Target, a YCII-related domain-containing protein from Alphaproteobacteria: MAWLIVSDDNEKGPAIRGDAEVMDAHWQYELANRDVILAAGSLRDDDGLTKTGSLLVLDVATRAEAEAFFANDPATKAGLRGRTSIRYLNAAILNREEQD

Starting design, an 84-residue minibinder: MRRLSGRERRRRLRRRLRRLERAIPENKIELEAYAESFGKILARAPSEGISPEYIRRQAAKLGDVYREYMRAVNAFIEVEAELQ

This is the structural model for those sequences.
């Protein structure tokens, strides 16, 4: 059971991503919770150069748990997130391996 | 592998150039913000007992952000040259 979160950065995204304290706190938050993170990364343009958003795949039971996890992220609290979607994901293949 | 027509190749290059024109200022904003944020951390590090290892990690990240900015600039120069 998994939840896919895709968010666009808001218009202040580059400045917020340049905040060393916010982004370190964000990284530490992800590391501390790695047991429920199946995937995490920045979304970028086709050249891989402009960060435009983020992707998160969570191993949590409910949408409410996924929402709470995302809301508690220091990057979210700092105002990085713009339009966000949360969707149920049946994780069929992870780490190049078929899942049950 | 099928070759792209000269017109189609130029069209793709122009689209990429427009993306790079947007990427450069956005990466510059991130770089300048990180440099300012890192400078503030350095200024307060002695009084707050911030570890040398934390400082080294943040300096490495500043280097990474600079590298990303330069990759955008270098990609722009390359595409511009190909459109001549």
């Amino acid at each position: 059971m998994a939840w896919l979160i895709v968010s666009d950065d808001n218009e202040k995204g580059p400045a917020i991503r340049g905040d060393a304290e916010v982004m370190d706190a964000h990284w530490q938050y992800e590391l501390a919770n790695r047991d429920v993170i199946l995937a995490a990364g920045s979304l970028r343009d086709d050249d891989g150069l402009t960060k435009t958003g983020s992707l998160l795949v969570l191993d949590v039971a409910t949408r409410a748990e996924a929402e709470a996890f995302f809301a508690n992220d220091p990057a979210t609290k700092a105002g990085l997130r713009g339009r966000t979607s949360i969707r149920y994901l049946n994780a069929a293949i992870l780490n190049r391996e078929e899942q049950d | 592998m099928r070759r792209l027509s000269g017109r189609e190749r130029r069209r793709r290059l122009r689209r990429r150039l427009r993306r790079l024109e947007r990427a450069i200022p956005e990466n510059k904003i991130e770089l300048e913000a990180y440099a300012e944020s890192f400078g503030k951390i350095l200024a307060r590090a002695p009084s707050e007992g911030i570890s040398p290892e934390y400082i080294r990690r943040q300096a490495a990240k500043l280097g990474d952000v600079y590298r990303e900015y330069m990759r955008a600039v270098n990609a722009f120069i390359e595409v511009e040259a190909e459109l001549q």

The site includes a largely helical stretch of the target from Pro14 to Gln28, Arg44 on a strand, and a loop from Asp45 to Lys51. It offers acidic side chains, exposed backbone and small nonpolar surfaces. The binder's first helix runs past target Asp47, Pro14, Gly18 and Glu21, while its second helix meets Asp24, Arg44 and Leu49. All structures, and all judgments of whether binding rises, falls or holds, are computed rather than measured. Each variant is compared with the parent sequence, the best design up to that point.

## Variant 1: positions 30 and 33

Should glutamate 30 to aspartate and alanine 33 to phenylalanine be adopted, the target is predicted to be held far more weakly. In the parent, binder Glu30 rests against target Pro14 and Arg17 and forms a salt bridge with Lys51, while binder Ala33 lies against target Ala15 and Gly18. The variant yields no reliable model of the complex. Shortened reach at 30 or crowding at 33 could be responsible.

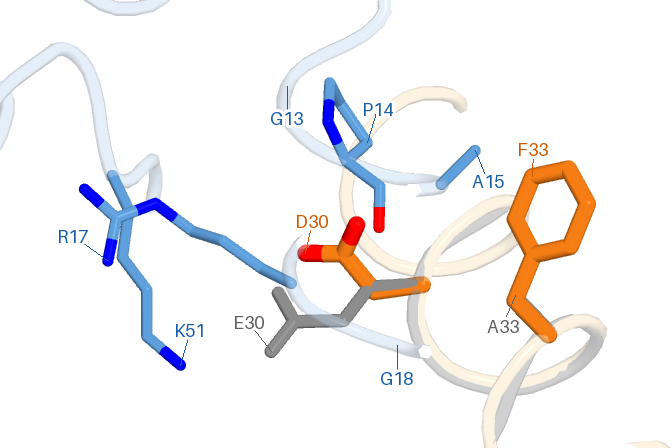
Glutamate 30 to aspartate and alanine 33 to phenylalanine, overlaid on the parent's pose near target Pro14, Gly18 and Lys51, with old side chains gray, new ones orange and target residues blue. Only one of the repeated predictions is pictured each time, with dashes for its possible hydrogen bonds; the description keeps to bonds found in a majority of the models.

## Variant 2: positions 19 and 44

If arginine 19 to alanine and arginine 44 to proline are introduced, binding is expected to weaken. These binder arginines form salt bridges with target Asp47 and Glu21, respectively. Ala19 only grazes Asp47, and Pro44 has no lasting contact. Binder Ile41 also leaves Glu21, though Ser37 gains a hydrogen bond to the target's Gly18 backbone. Lost charge pairing and a proline-distorted helix are both plausible causes.

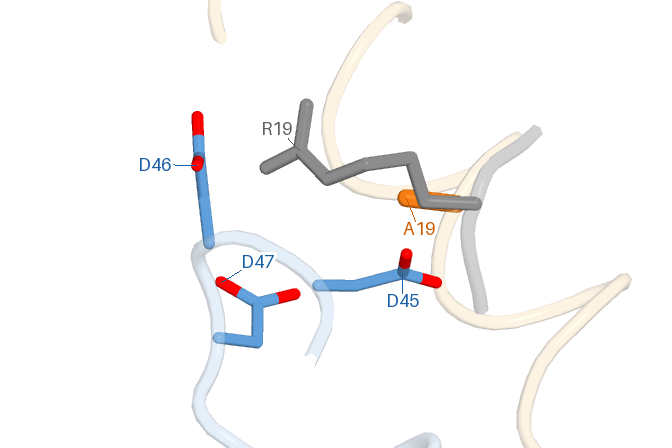
Arginine 19 to alanine beside target Asp45, Asp46 and Asp47.

## Variant 3: position 30

In the modelling, glutamate 30 to aspartate alone is a large loss for binding. Again no dependable pose emerges. Aspartate keeps the charge but is one methylene shorter, so it probably cannot both cover target Pro14 and Arg17 and reach Lys51. This substitution is enough to account for variant 1, leaving the effect of Phe33 unknown.

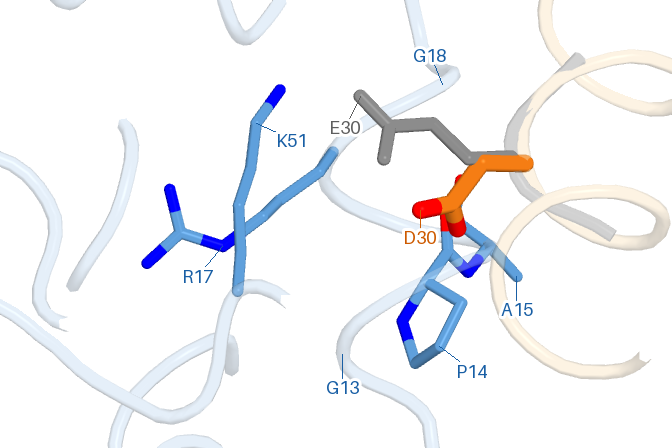
Glutamate 30 to aspartate, overlaid on the parent's pose near target Pro14, Arg17 and Lys51.

## Variant 4: position 71

Arginine 71 to alanine is predicted to make the design a tighter binder than the parent. Both side chains lie against target Leu49, so this second-helix contact needs neither length nor charge. Elsewhere, binder Arg19 settles against target Asp45 and Asp46, and binder Asn27 gains a hydrogen bond to target Thr50. Removing bulk may let the target's loop sit closer. This variant becomes the parent sequence.

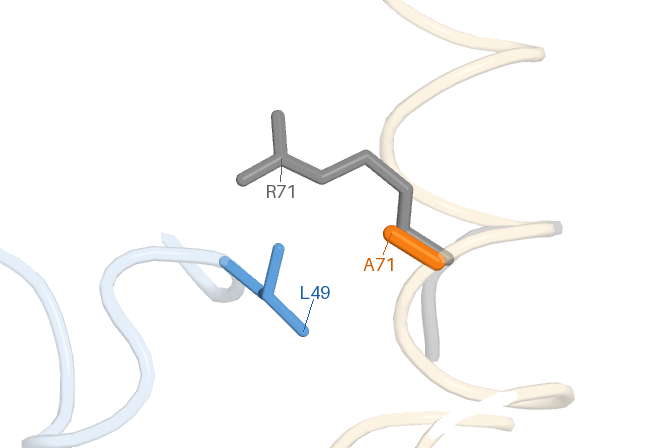
Arginine 71 to alanine beside target Leu49.

## Variant 5: positions 23 and 58

Should alanine 23 to glycine and glutamine 58 to serine be adopted, the computed hold on the target is much weaker. Binder Gln58 hydrogen-bonds to and lies against target Asp24, which Ser58 seems too short to reach. Binder Ala23 brushes target Asp45 and Thr50, whereas Gly23 brushes only Thr50 and may loosen the helix. The loop contacts gained in variant 4 also disappear. The two effects cannot be separated.

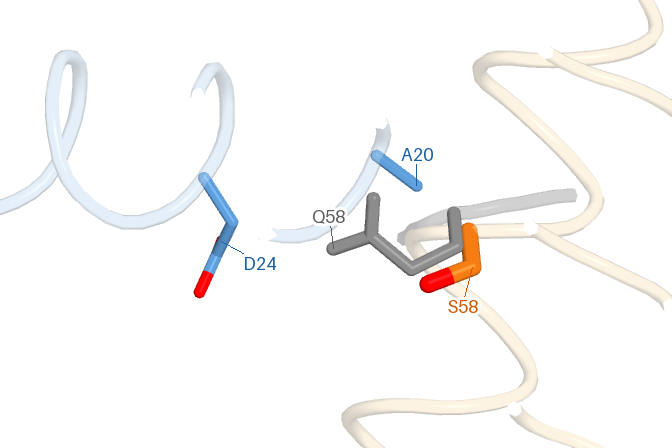
Glutamine 58 to serine near target Ala20 and Asp24.

## Variant 6: positions 16 and 61

If arginine 16 to proline and lysine 61 to arginine are introduced, predicted binding weakens. Pro16 gives up the salt bridge to target Asp47, and Arg61 trades the lysine's salt bridge to target Asp24 for contact with Trp27. Binder Arg22 newly pairs with target Asp45, and binder Tyr34 reaches target Trp27. These gains apparently do not offset the losses, which include contacts with target Asp46, Leu49 and Thr50.

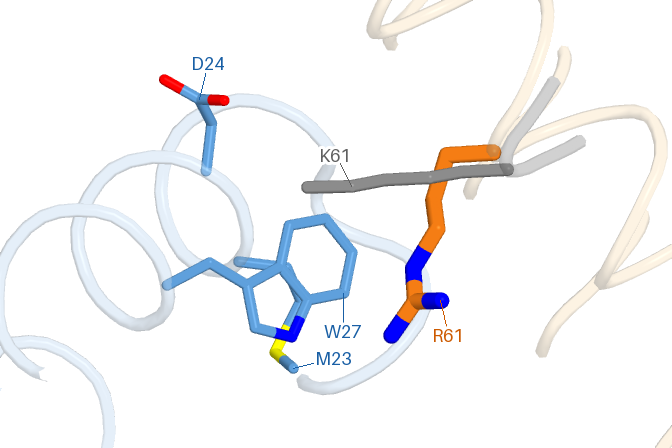
Lysine 61 to arginine near target Met23, Asp24 and Trp27.

## Variant 7: positions 56 and 58

By the calculations, arginine 56 to glutamate with glutamine 58 to asparagine is a gain for binding. Neither residue at binder position 56 makes lasting contact with the target. Asn58 keeps the glutamine's hydrogen bond and packing with target Asp24, and binder Ser37 adds a hydrogen bond to the target's Gly18 backbone. The shorter amide may fit more snugly, but the contacts do not show which substitution helps. Both are carried forward.

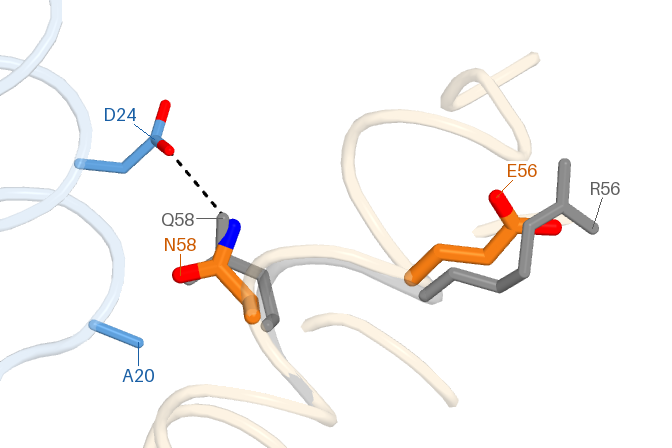
Glutamine 58 to asparagine and arginine 56 to glutamate, with target Ala20 and Asp24.

## Variant 8: positions 20 and 37

Leucine 20 to histidine with serine 37 to arginine is expected to give a far looser binder. No reliable pose is found. In the parent, binder Leu20 only skims target Asp47 and Leu49, whereas Ser37 hydrogen-bonds to the backbone of target Gly18 and Ala20. Arginine may not fit where a small hydroxyl sits so close to the main chain, though it is not tested alone.

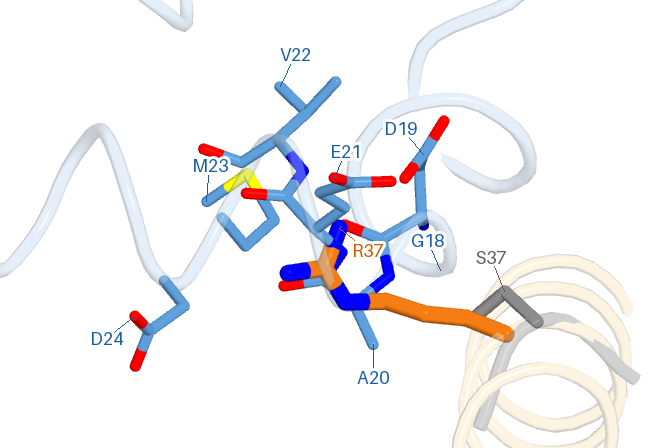
Serine 37 to arginine, overlaid on the parent's pose beside target Gly18 through Asp24.

## Variant 9: positions 26 and 65

Should glutamate 26 to aspartate and valine 65 to isoleucine be adopted, the target is predicted to be held more tightly. Asp26 stays against target Pro14 but leaves Thr50, which now packs with binder Ala23 and Asn27. Ile65 lightly touches target Lys51, where valine has no persistent contact. A closer fit around the loop may explain the gain, without singling out either substitution. Both enter the parent sequence.

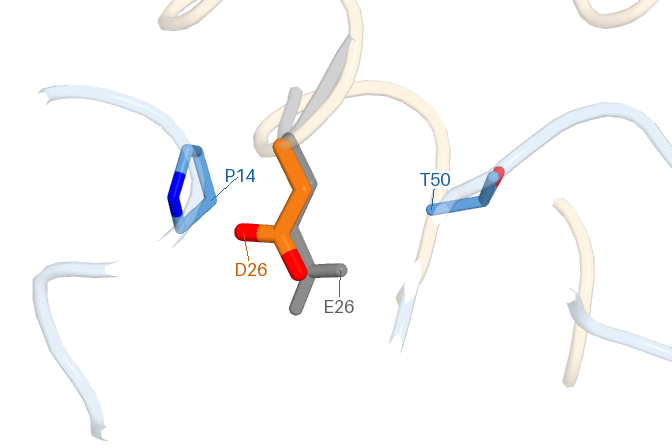
Glutamate 26 to aspartate near target Pro14 and Thr50.

## Variant 10: positions 44 and 71

If arginine 44 to histidine and alanine 71 to serine are introduced, modelled binding stays about the same. His44 loses the salt bridge to target Glu21, while Ser71 keeps the contact with target Leu49. That bridge thus appears dispensable, suggesting that the loss in variant 2 owes more to the proline or to removing binder Arg19. The parent is retained.

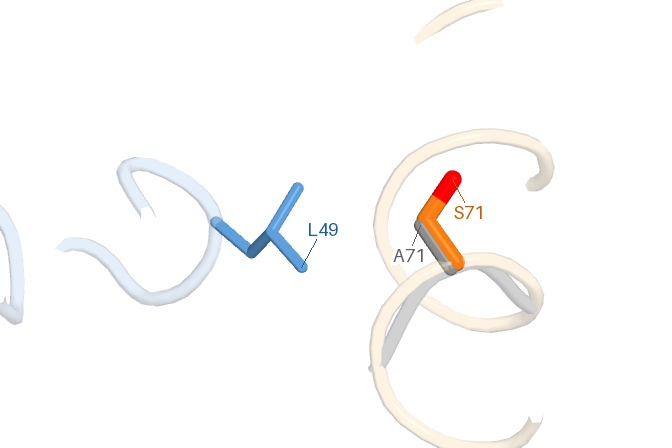
Alanine 71 to serine beside target Leu49.

## Variant 11: position 16

As computed, arginine 16 to proline alone is a loss for binding. The salt bridge to target Asp47 disappears, as does the hydrogen bond from binder Asn27 to the target's Leu49 backbone. Proline removes a positive charge and lacks the backbone NH that a helix needs, so either may matter. It probably also contributes to the result of variant 6.

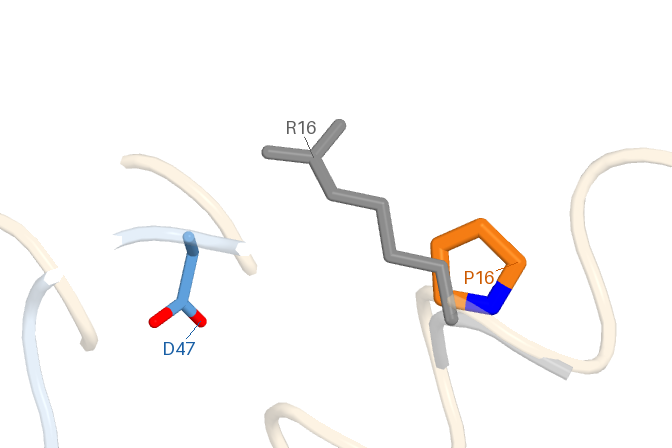
Arginine 16 to proline near target Asp47.

## Variant 12: positions 16 and 34

Arginine 16 to tyrosine with tyrosine 34 to asparagine is predicted to make a looser binder. Tyr16 packs and hydrogen-bonds with target Asp47 but cannot pair with its charge, and binder Arg19 loses its own bridge to Asp47. Asn34 keeps the backbone hydrogen bond to target Gly18 and adds another, but no longer covers Ala20. The new hydrogen bonds seem a poor exchange for charge pairing and ring packing.

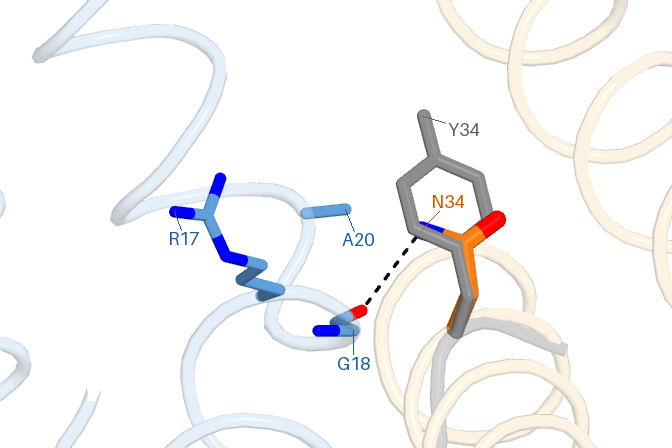
Tyrosine 34 to asparagine beside target Arg17, Gly18 and Ala20.

## Variant 13: positions 34 and 71

Should tyrosine 34 to phenylalanine and alanine 71 to serine be adopted, the target is expected to be held about equally tightly. Phe34 preserves the backbone hydrogen bond to target Gly18 and the packing against Gly18 and Ala20, so the tyrosine hydroxyl appears unnecessary. Ser71 again meets target Leu49, while binder Asn58 loses its packing against target Asp24. The parent is unchanged.

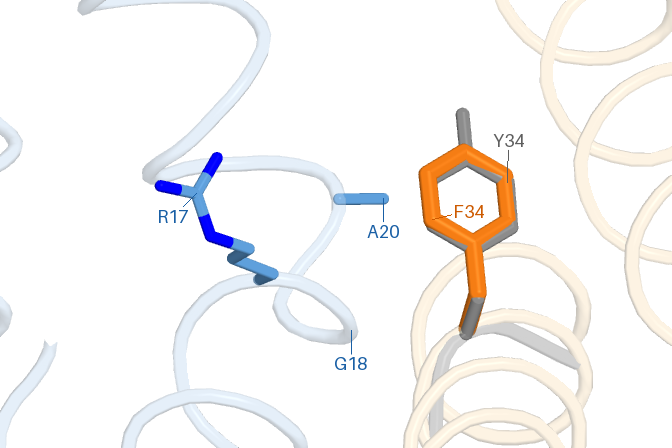
Tyrosine 34 to phenylalanine beside target Arg17, Gly18 and Ala20.

## Variant 14: positions 20 and 61

If leucine 20 to histidine and lysine 61 to glutamine are introduced, binding is predicted to weaken. His20, like the leucine, just grazes target Asp47. Gln61 loses the lysine's light contacts with target Met23, Asp24 and Trp27. The likelier cost is indirect, since binder Arg16 and Arg19 both lose their bridges to Asp47. A pose survives with His20 here, which points toward Arg37 as the main problem in variant 8.

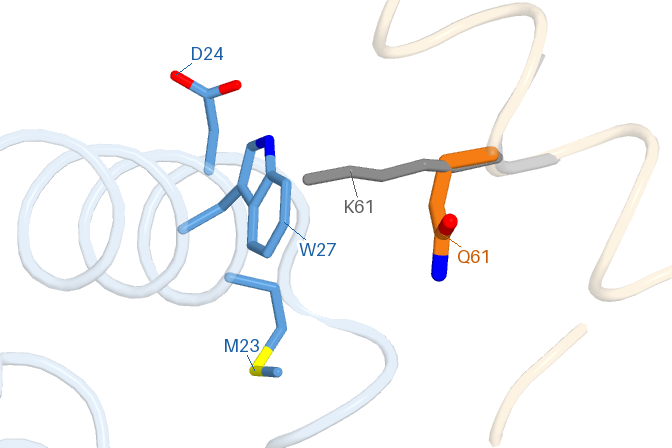
Lysine 61 to glutamine near target Met23, Asp24 and Trp27.

## Variant 15: position 27

In the modelling, asparagine 27 to tryptophan is a loss for binding. The tryptophan keeps a hydrogen bond to the target's Leu49 backbone and lies against target Arg44 and Lys51, but abandons Thr50. Binder Glu68 loses its bridge to Lys51, Ala71 leaves Leu49, and Arg19 shifts from target Asp46 to Asp45. The large ring probably displaces a loop that the small amide fits well.

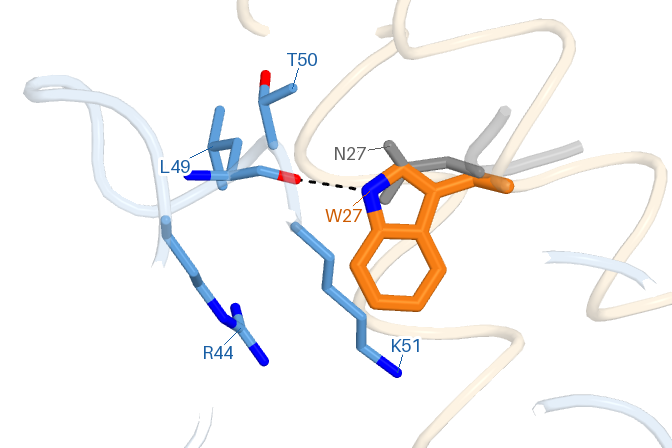
Asparagine 27 to tryptophan among target Arg44, Leu49, Thr50 and Lys51.

## Variant 16: positions 16 and 58

Arginine 16 to glutamine with asparagine 58 to aspartate is expected to give a much looser binder. Gln16 replaces the salt bridge to target Asp47 with a neutral hydrogen bond and packing. Asp58 puts a negative charge next to target Asp24, where the amide forms a hydrogen bond. Repulsion probably compounds the lost bridge, despite a new hydrogen bond from binder Tyr54 to Asp24.

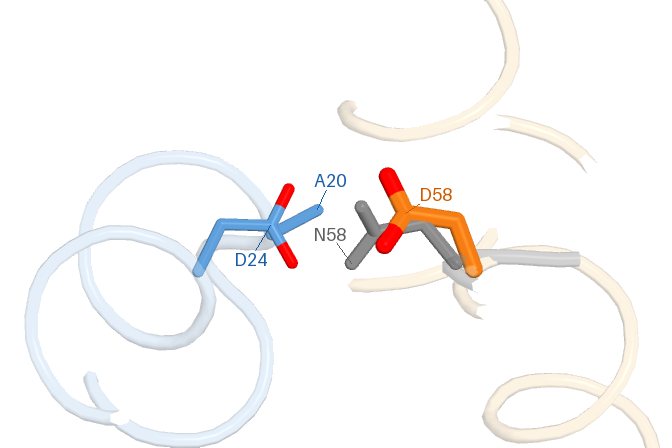
Asparagine 58 to aspartate near target Ala20 and Asp24.

## Variant 17: positions 29 and 34

Should isoleucine 29 to histidine and tyrosine 34 to glutamine be adopted, the predicted hold on the target is far weaker. The complex cannot be modelled with confidence. In the parent, binder Ile29 covers target Pro14 and Ala15, and Tyr34 covers Gly18 and Ala20. More polar residues plausibly suit these surfaces poorly, though their separate contributions are unknown.

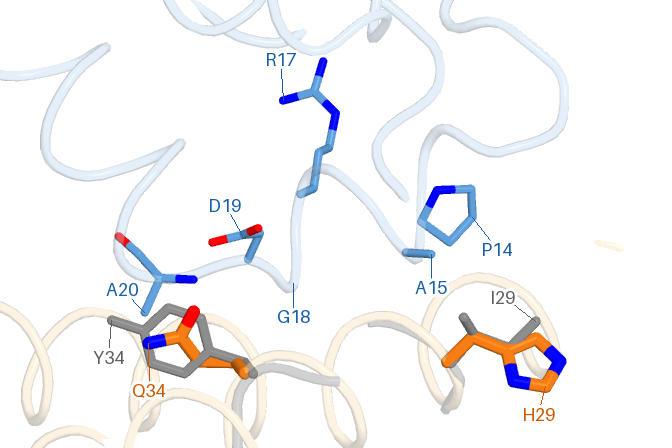
Tyrosine 34 to glutamine and isoleucine 29 to histidine, overlaid on the parent's pose near target Pro14, Ala15, Gly18 and Ala20.

## Final design and target preferences

The best design is variant 9: MRRLSGRERRRRLRRRLRRLERAIPDNKIELEAYAESFGKILARAPSEGISPEYIERNAAKLGDIYREYMAAVNAFIEVEAELQ

It carries arginine 71 to alanine, arginine 56 to glutamate, glutamine 58 to asparagine, glutamate 26 to aspartate and valine 65 to isoleucine. Its interface is modelled with confidence, and its predicted binding is far better than that of the starting design.

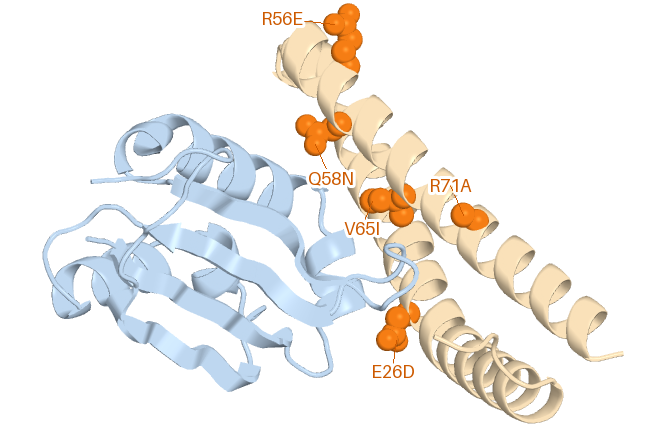
The final complex, with the target pale blue, the binder pale orange and side chains that differ from the start as orange spheres.

At the center of the interface, the predictions favor a full-length glutamate at binder position 30 to reach target Lys51. Around it, they favor nonpolar Ile29 over target Pro14 and Ala15, tyrosine or phenylalanine at 34 over Gly18 and Ala20, and a small hydrogen-bonding Ser37 against the target's backbone. Along the target's loop, they favor binder arginines at 16 and 19 facing Asp47, a compact Asn27 beside Thr50, and alanine or serine at 71 against Leu49. Target Asp24 is best met by a neutral amide at binder position 58, with Arg57 supplying the opposite charge. The salt bridge from binder Arg44 appears optional.

The predictions disfavor shortening binder Glu30, enlarging Asn27 to tryptophan and placing proline at 16. On evidence from paired substitutions only, they also disfavor bulk at 37, polar replacements at 29 and 34, and serine or a negative charge at 58.